# Tuning a minibinder against a flavodoxin-like protein

The target is a flavodoxin-like domain-containing protein: MAKRLLIVYYSGTGNTERMAEEIGRGARRLGVEVEVKRVEECSLEDLVEADGIVVGSPTYFSNVAWQMKKIIDESVVLYRKRQLKGKVGGCFTSSGKRRDGENCLKMLEIAFGFHHGMRMLPGIVRVSGDDEKKVSEMCQQYGAEIAKQLSNEP

The starting minibinder: ESEEEESEAQQEMEELMAEVERALEKGDVDKAIEIHLKMVKLVDENNLGHFSQELWYFFYAIGKAIEAQQ

Predicted starting complex, target first:
Amino acid sequence: MAKRLLIVYYSGTGNTERMAEEIGRGARRLGVEVEVKRVEECSLEDLVEADGIVVGSPTYFSNVAWQMKKIIDESVVLYRKRQLKGKVGGCFTSSGKRRDGENCLKMLEIAFGFHHGMRMLPGIVRVSGDDEKKVSEMCQQYGAEIAKQLSNEP
Amino acid sequence: ESEEEESEAQQEMEELMAEVERALEKGDVDKAIEIHLKMVKLVDENNLGHFSQELWYFFYAIGKAIEAQQ
Repeated sequence: MAKRLLIVYYSGTGNTERMAEEIGRGARRLGVEVEVKRVEECSLEDLVEADGIVVGSPTYFSNVAWQMKKIIDESVVLYRKRQLKGKVGGCFTSSGKRRDGENCLKMLEIAFGFHHGMRMLPGIVRVSGDDEKKVSEMCQQYGAEIAKQLSNEP
Repeated sequence: ESEEEESEAQQEMEELMAEVERALEKGDVDKAIEIHLKMVKLVDENNLGHFSQELWYFFYAIGKAIEAQQ
């Protein structure tokens, strides 16, 4: 059966949404089943049922957006039974400044990698002013790498 | 008036934080999770985003408490 990838994001101005769509496009080229969802429409069951999960948030003052923070906090119920442990994961952000975006990625990596035990690939950041074609290429390559990790599971 | 409502929600948040601390001290992780979800709802409904760092702290503490019991 094809592996299922869930891409969950919050987007204020559309930058993070475009990243999510491009990551999804890259992953689909490797034959994984991709669902792209706004975080407001994502349930905890969606997280449990996915084989891989990629999460995205704009960077607000080095932090995730509240909408992403809310699902992270709510996901504590999944930790008790280790329901996300071992899943392939990733994260992405759109930021005004690179260092702030890197800090946002660390928060996502800690929540899903360290706490939930997911196998997190290093996250990617888009910074204001980046060339849109290069951002699209980076996102599609990231999605392809996630999909490759999902397909390489024994 | 508006200040009174914010003060009441902020006081409730502080009471919940004390309650989750007590639950964690007793090893009652299920209660700690229940209280954490109440705090998330209170923050969401009352725009108490300045408690975000405290929410991160308790998210981490609950995870550590679960690990200690397993």

All structures and binding outcomes here are computer predictions, not measurements.

(1) The first mutant was F59A, in the binder's third helix, where the phenylalanine ring lay against the target's I72, V76, A111 and H115. It ranked far worse than the starting design. No reliable binding mode emerged, so there were no new contacts to inspect. Alanine's methyl group was probably too small to cover this largely nonpolar patch.

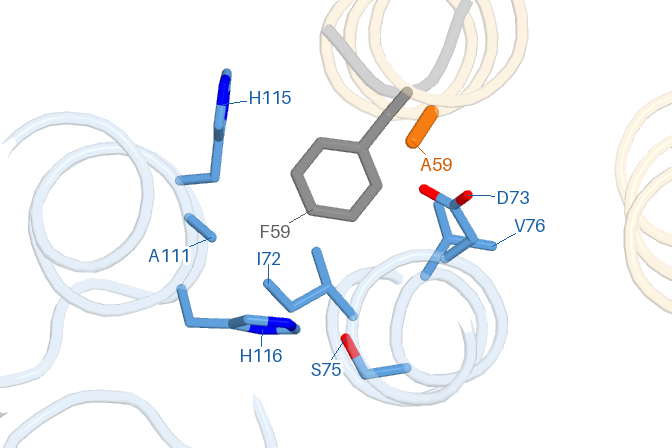
F59A beside the target's I72, V76, A111 and H115, with the old side chain in gray, the new one in orange and target residues in blue. In every panel, a dashed line is a polar contact in that particular model; only those that persist from model to model count as bonds in the text.

(2) D44N exchanged an acid for an amide in the binder's second helix. The aspartate had touched the target's W66 and K70, forming a hydrogen bond with the tryptophan and a salt bridge with the lysine. The modelled interaction got much weaker, and the binder's placement became uncertain. Asparagine has nearly the same shape but no charge, which suggests that the carboxylate itself mattered.

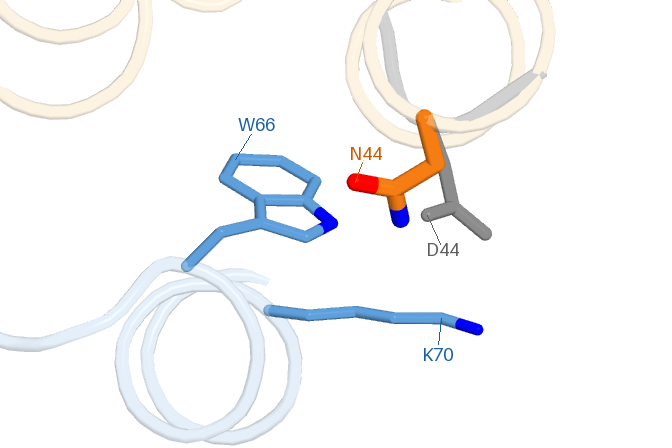
D44N laid onto the earlier design's pose, next to the target's W66 and K70.

(3) D44L put a hydrophobic side chain in place of the same aspartate, beside the target's W66 and K70. This was expected to reduce affinity sharply, and it yielded no dependable complex. Leucine can lie against a tryptophan ring, but its side chain offers neither a hydrogen bond nor a salt bridge, and nonpolar contact was apparently no substitute.

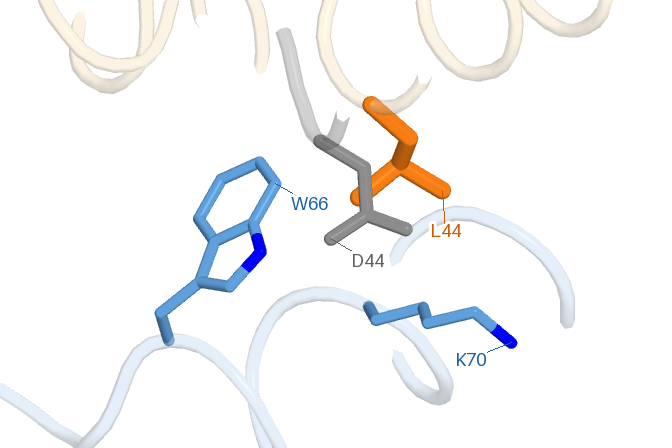
D44L with the target's W66 and K70.

(4) L55V shortened a leucine in the binder's third helix that rested on the target's W66. The mutant ranked far below the starting design and could not be positioned with confidence. Valine is still hydrophobic, but it has less reach and, being branched next to the backbone, suits a helix less well. Either difference could have contributed.

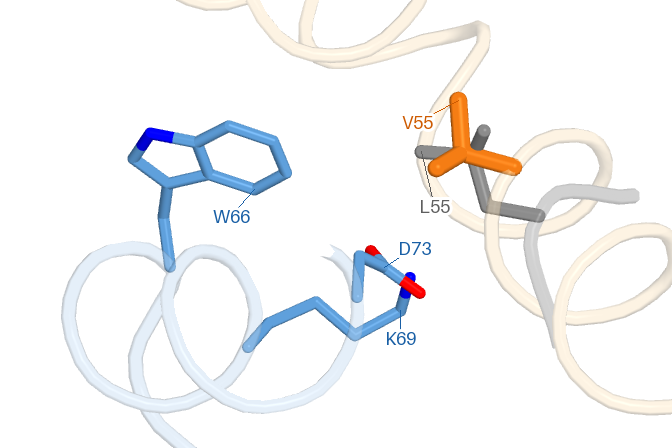
L55V near the target's W66, K69 and D73.

(5) With F59K, lysine replaced the ring that met the target's I72, V76, A111 and H115. Predicted binding weakened greatly, leaving no trustworthy arrangement of the two chains. Lysine has a long hydrocarbon stem, but its charged tip prefers water and was probably costly to bury here.

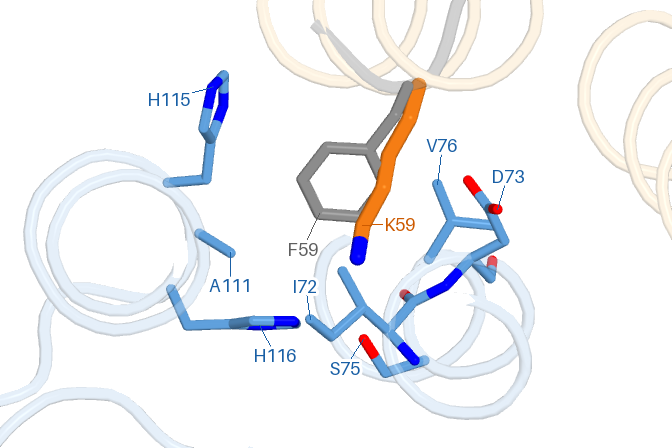
F59K overlaid on the earlier design's pose, among the target's I72, V76, A111 and H115.

(6) I33N altered a residue in the binder's second helix that only grazed the target's V76, V77 and R80. It ranked much worse, with no convincing bound structure. Such light contacts do not explain so large a loss. The isoleucine may have helped hold the binder's own helices together, or sheltered the edge of the interface in a way that polar asparagine could not.

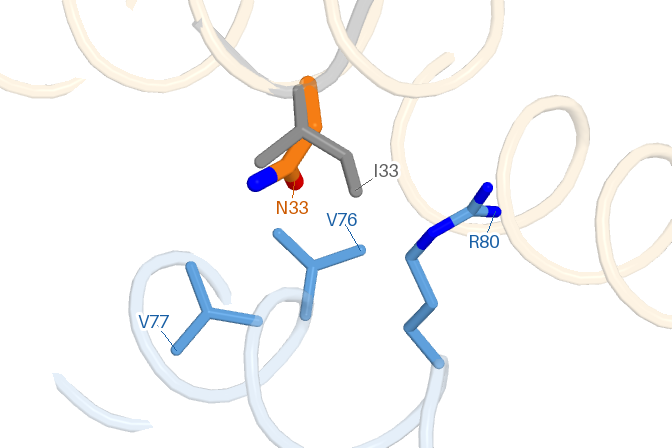
I33N superimposed on the earlier design's pose, by the target's V76, V77 and R80.

(7) F59R tried arginine where the binder's phenylalanine touched the target's I72, V76, A111 and H115. The result was a far weaker modelled interaction and an unresolved binding mode. Although the target's acidic D73 lay nearby, arginine fared poorly just as lysine had, pointing to a need for nonpolar bulk at this position.

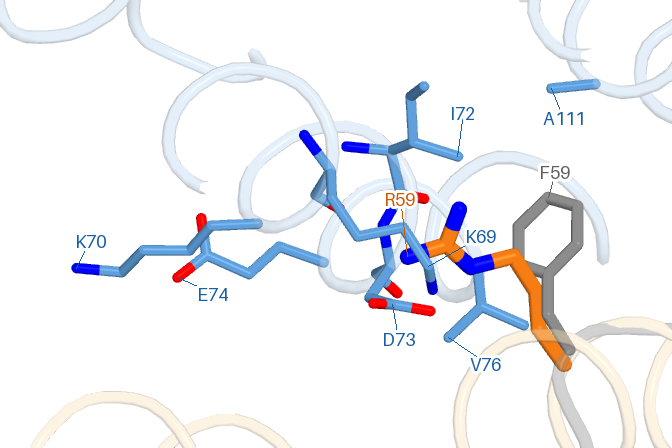
F59R laid onto the earlier design's pose, with the target's I72, D73, V76 and A111.

(8) V40K introduced a long, charged side chain into the binder's second helix, where valine sat against the target's W66 and D73. A large drop in affinity was predicted, and the starting design remained the best so far. The mutant's contacts could not be assigned reliably. Lysine may have been too long for the space, and repulsion from the target's K69 and K70 may have outweighed any attraction to D73.

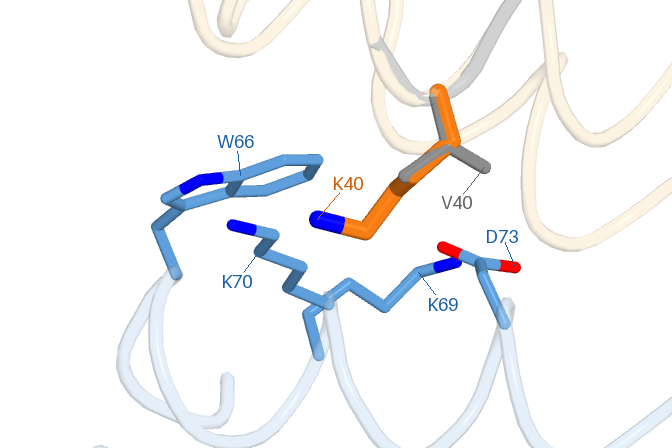
V40K overlaid on the earlier design's pose, facing the target's W66, K69, K70 and D73.

(9) F59L put a branched aliphatic side chain in place of the ring contacting the target's I72, V76, A111 and H115. It ranked better and became the best design so far, so the replacement was carried forward. Leucine kept contact with the target's I72 and V76, picked up D73, and let go of A111 and H115. Elsewhere, the binder's W56 left the target's A111, and the binder's Y60 left the target's F114. Since the design improved while giving up contacts, the likely gain was in fit: leucine supplied hydrophobic bulk in a shape that may have let the helix settle more comfortably.

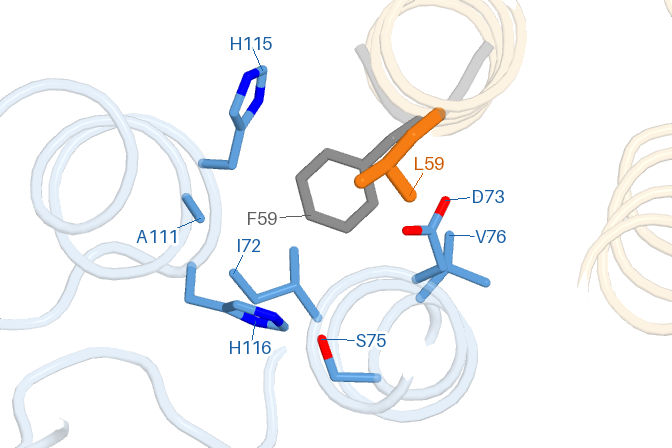
F59L among the target's I72, D73, V76, A111 and H115.

(10) W56D, made on the F59L design, removed a third-helix tryptophan that lay across the target's K69, I72 and M107. The modelled interaction got weaker, and the replacement was dropped. The aspartate formed a salt bridge with the target's K69 but also sat near the like charge of its D73. The binder's L37 gained contact with the target's V77 and the binder's Q69 hydrogen-bonded to the target's R80, while the binder's Y60 lost the target's H115. The additions apparently could not repay the loss of a broad hydrophobic surface together with the new repulsion.

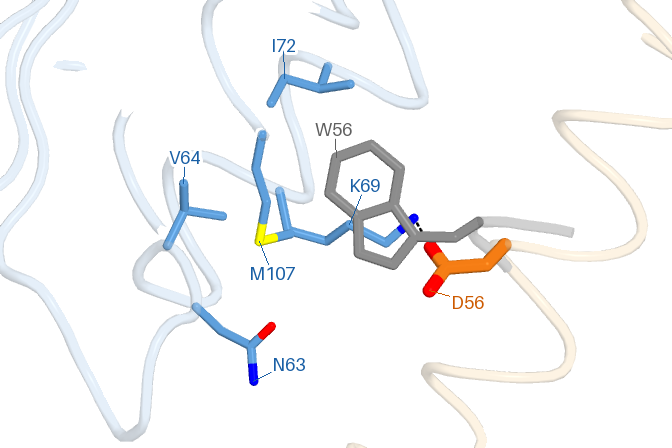
W56D with the target's K69, I72 and M107.

(11) I62L swapped isomers at a third-helix position of the binder that, in the best design so far, just brushed the target's V76. This mutant ranked worse. Leucine made fuller contact with that valine, but the binder's I33 no longer rested against the target's R80. A closer fit in one spot may have disturbed the packing next door.

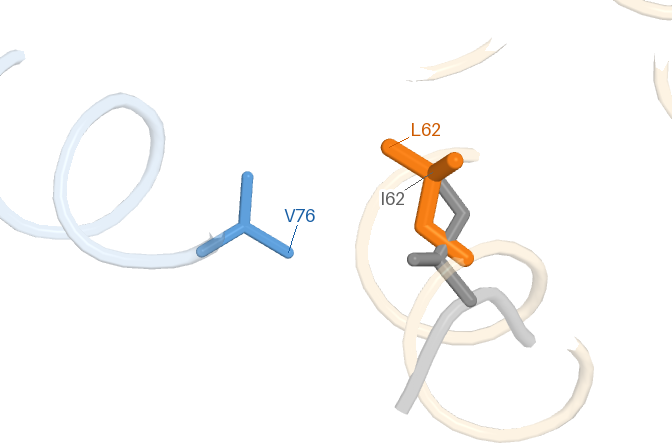
I62L beside the target's V76.

(12) L55R gave the binder an arginine where its leucine had leaned on the target's W66. The replacement was expected to reduce affinity severely, and no credible docking arrangement was found. It probably spoiled the nonpolar contact with the tryptophan while bringing a positive charge close to the target's K69.

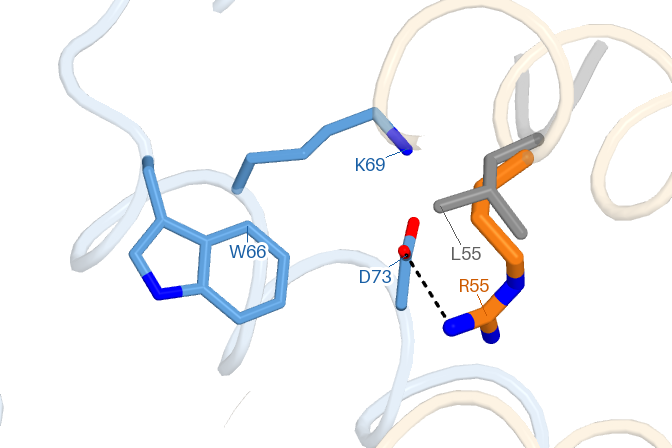
L55R near the target's W66, K69 and D73.

(13) Y60L replaced a tyrosine in the binder's third helix that touched the target's H115. Predicted binding was weaker than for the F59L design. Leucine still reached the histidine, so the contacts alone do not account for the result. A flat aromatic ring may simply have been the better partner for it.

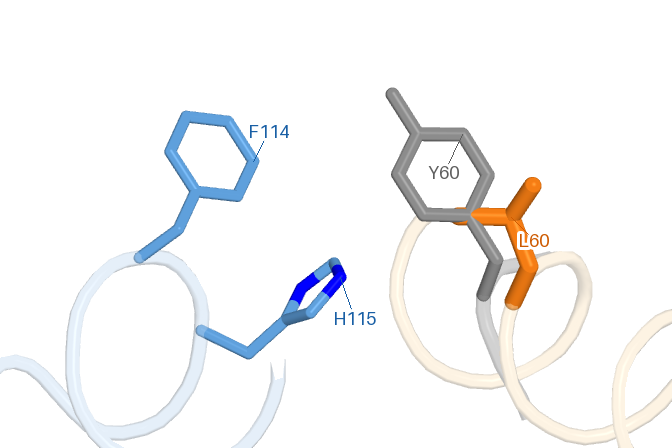
Y60L with the target's F114 and H115.

(14) Q10K changed a glutamine in the binder's first helix that had no lasting contact with the target. The ranking was essentially unchanged, and the replacement was not kept. Lysine found no regular partner either, presumably because this position lay too far from the interface for its charge to matter.

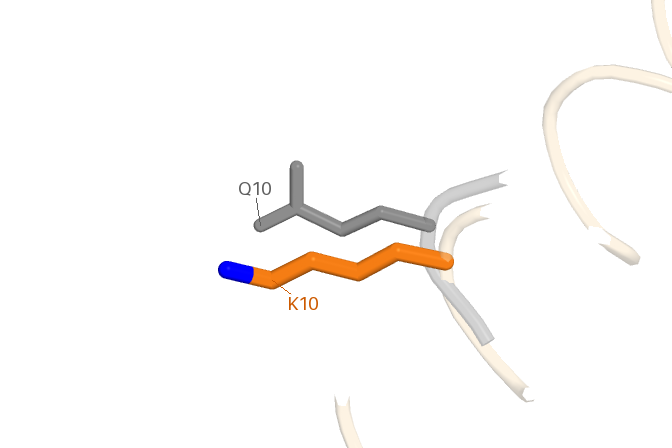
Q10K on the binder, with no target residue close enough to be drawn.

(15) Y60N put a small polar residue in place of the binder tyrosine next to the target's H115. It ranked below the best design so far. Asparagine made no sustained contact with the target. Together with Y60L, this suggested that the size or flatness of the tyrosine ring was useful.

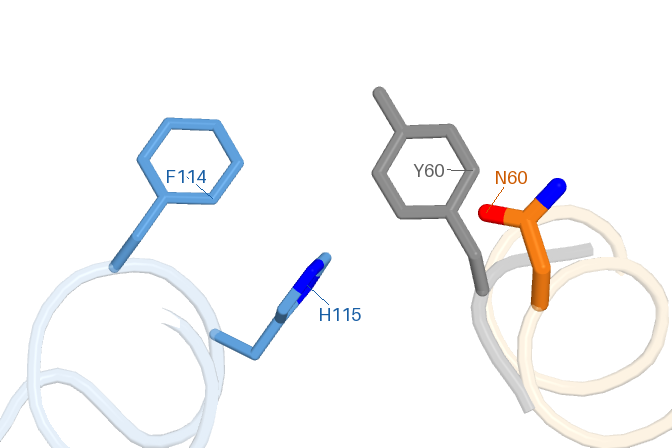
Y60N with the target's F114 and H115.

(16) G63Y added a large side chain to the binder's third helix, where glycine had made only glancing contact with the target's Y79. The modelled interaction got stronger, making F59L/G63Y the best design so far. The new tyrosine nestled against the target's V76, Y79 and H115 and formed a hydrogen bond with its H116. It seems to have filled unused space, with a ring for the nonpolar surfaces and a hydroxyl for a polar partner. Replacing flexible glycine may also have steadied the helix.

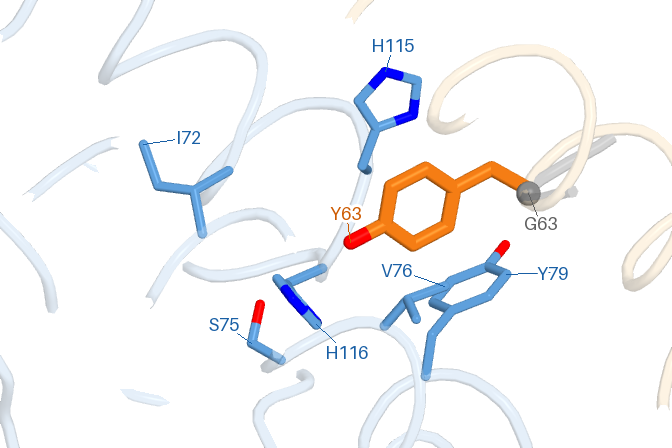
G63Y among the target's V76, Y79, H115 and H116.

(17) L55E, made on F59L/G63Y, placed an acid where the binder's leucine met the target's W66. It ranked far worse and was discarded. Glutamate lost the tryptophan contact and only skimmed the target's K69, without forming a salt bridge. The binder's H36 also traded its hydrogen bond to the target's D73 for one to that residue's backbone, and pressed against it. With valine and arginine also faring badly, this position appeared to need a hydrophobic side chain long enough to cover the target's W66.

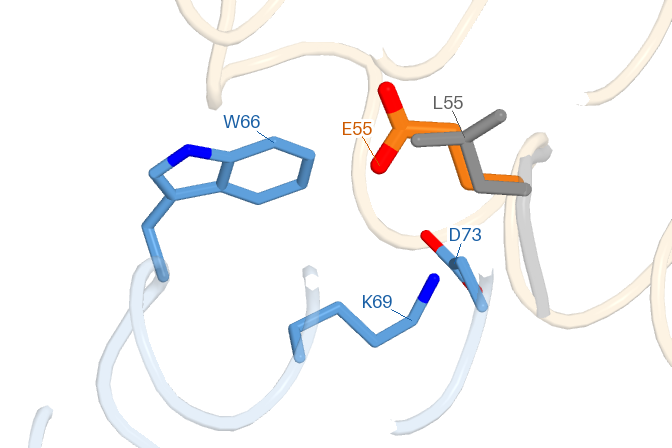
L55E near the target's W66, K69 and D73.

The best design overall was F59L/G63Y, which ranked far better than the start and had a confidently predicted interface.

Its sequence: ESEEEESEAQQEMEELMAEVERALEKGDVDKAIEIHLKMVKLVDENNLGHFSQELWYFLYAIYKAIEAQQ

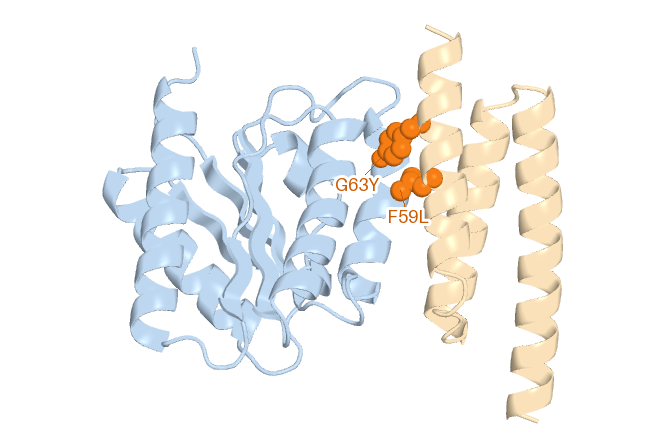
The whole final complex, with the target in pale blue, the binder in pale orange and the F59L and G63Y side chains as orange spheres.

For this target, the predictions favor a binder whose second and third helices lay well-fitted hydrophobic side chains along the target's W66 to Y79 stretch. At one end, the binder's V40, V43 and L55 gather around the target's W66, while an aspartate at binder position 44 hydrogen-bonds to that tryptophan and pairs with the target's K70. In the middle, the preferred binder residues are a broad tryptophan at 56 for the target's K69, I72 and M107, and a medium-sized leucine at 59 for its D73 and V76. Tyrosines at binder positions 60 and 63 meet the target's H115, with the latter also reaching its V76, Y79 and H116. Isoleucine was preferred to the alternative tried at each of binder positions 33 and 62.

Polar contacts complete the modelled interface, linking the binder's D30, H36, E67 and Q70 to the target's R80, D73, Y79 and R82, respectively, though no mutant replaced those residues. The predictions argue against putting charge at binder positions 40, 55, 56 or 59, removing it from 44, shrinking 55, 56 or 60, cutting 59 down to alanine, or making 33 polar. They favor keeping the hydrophobic center intact, even where a charged target residue lies close by, and adding bulk where there is room for it, as at position 63.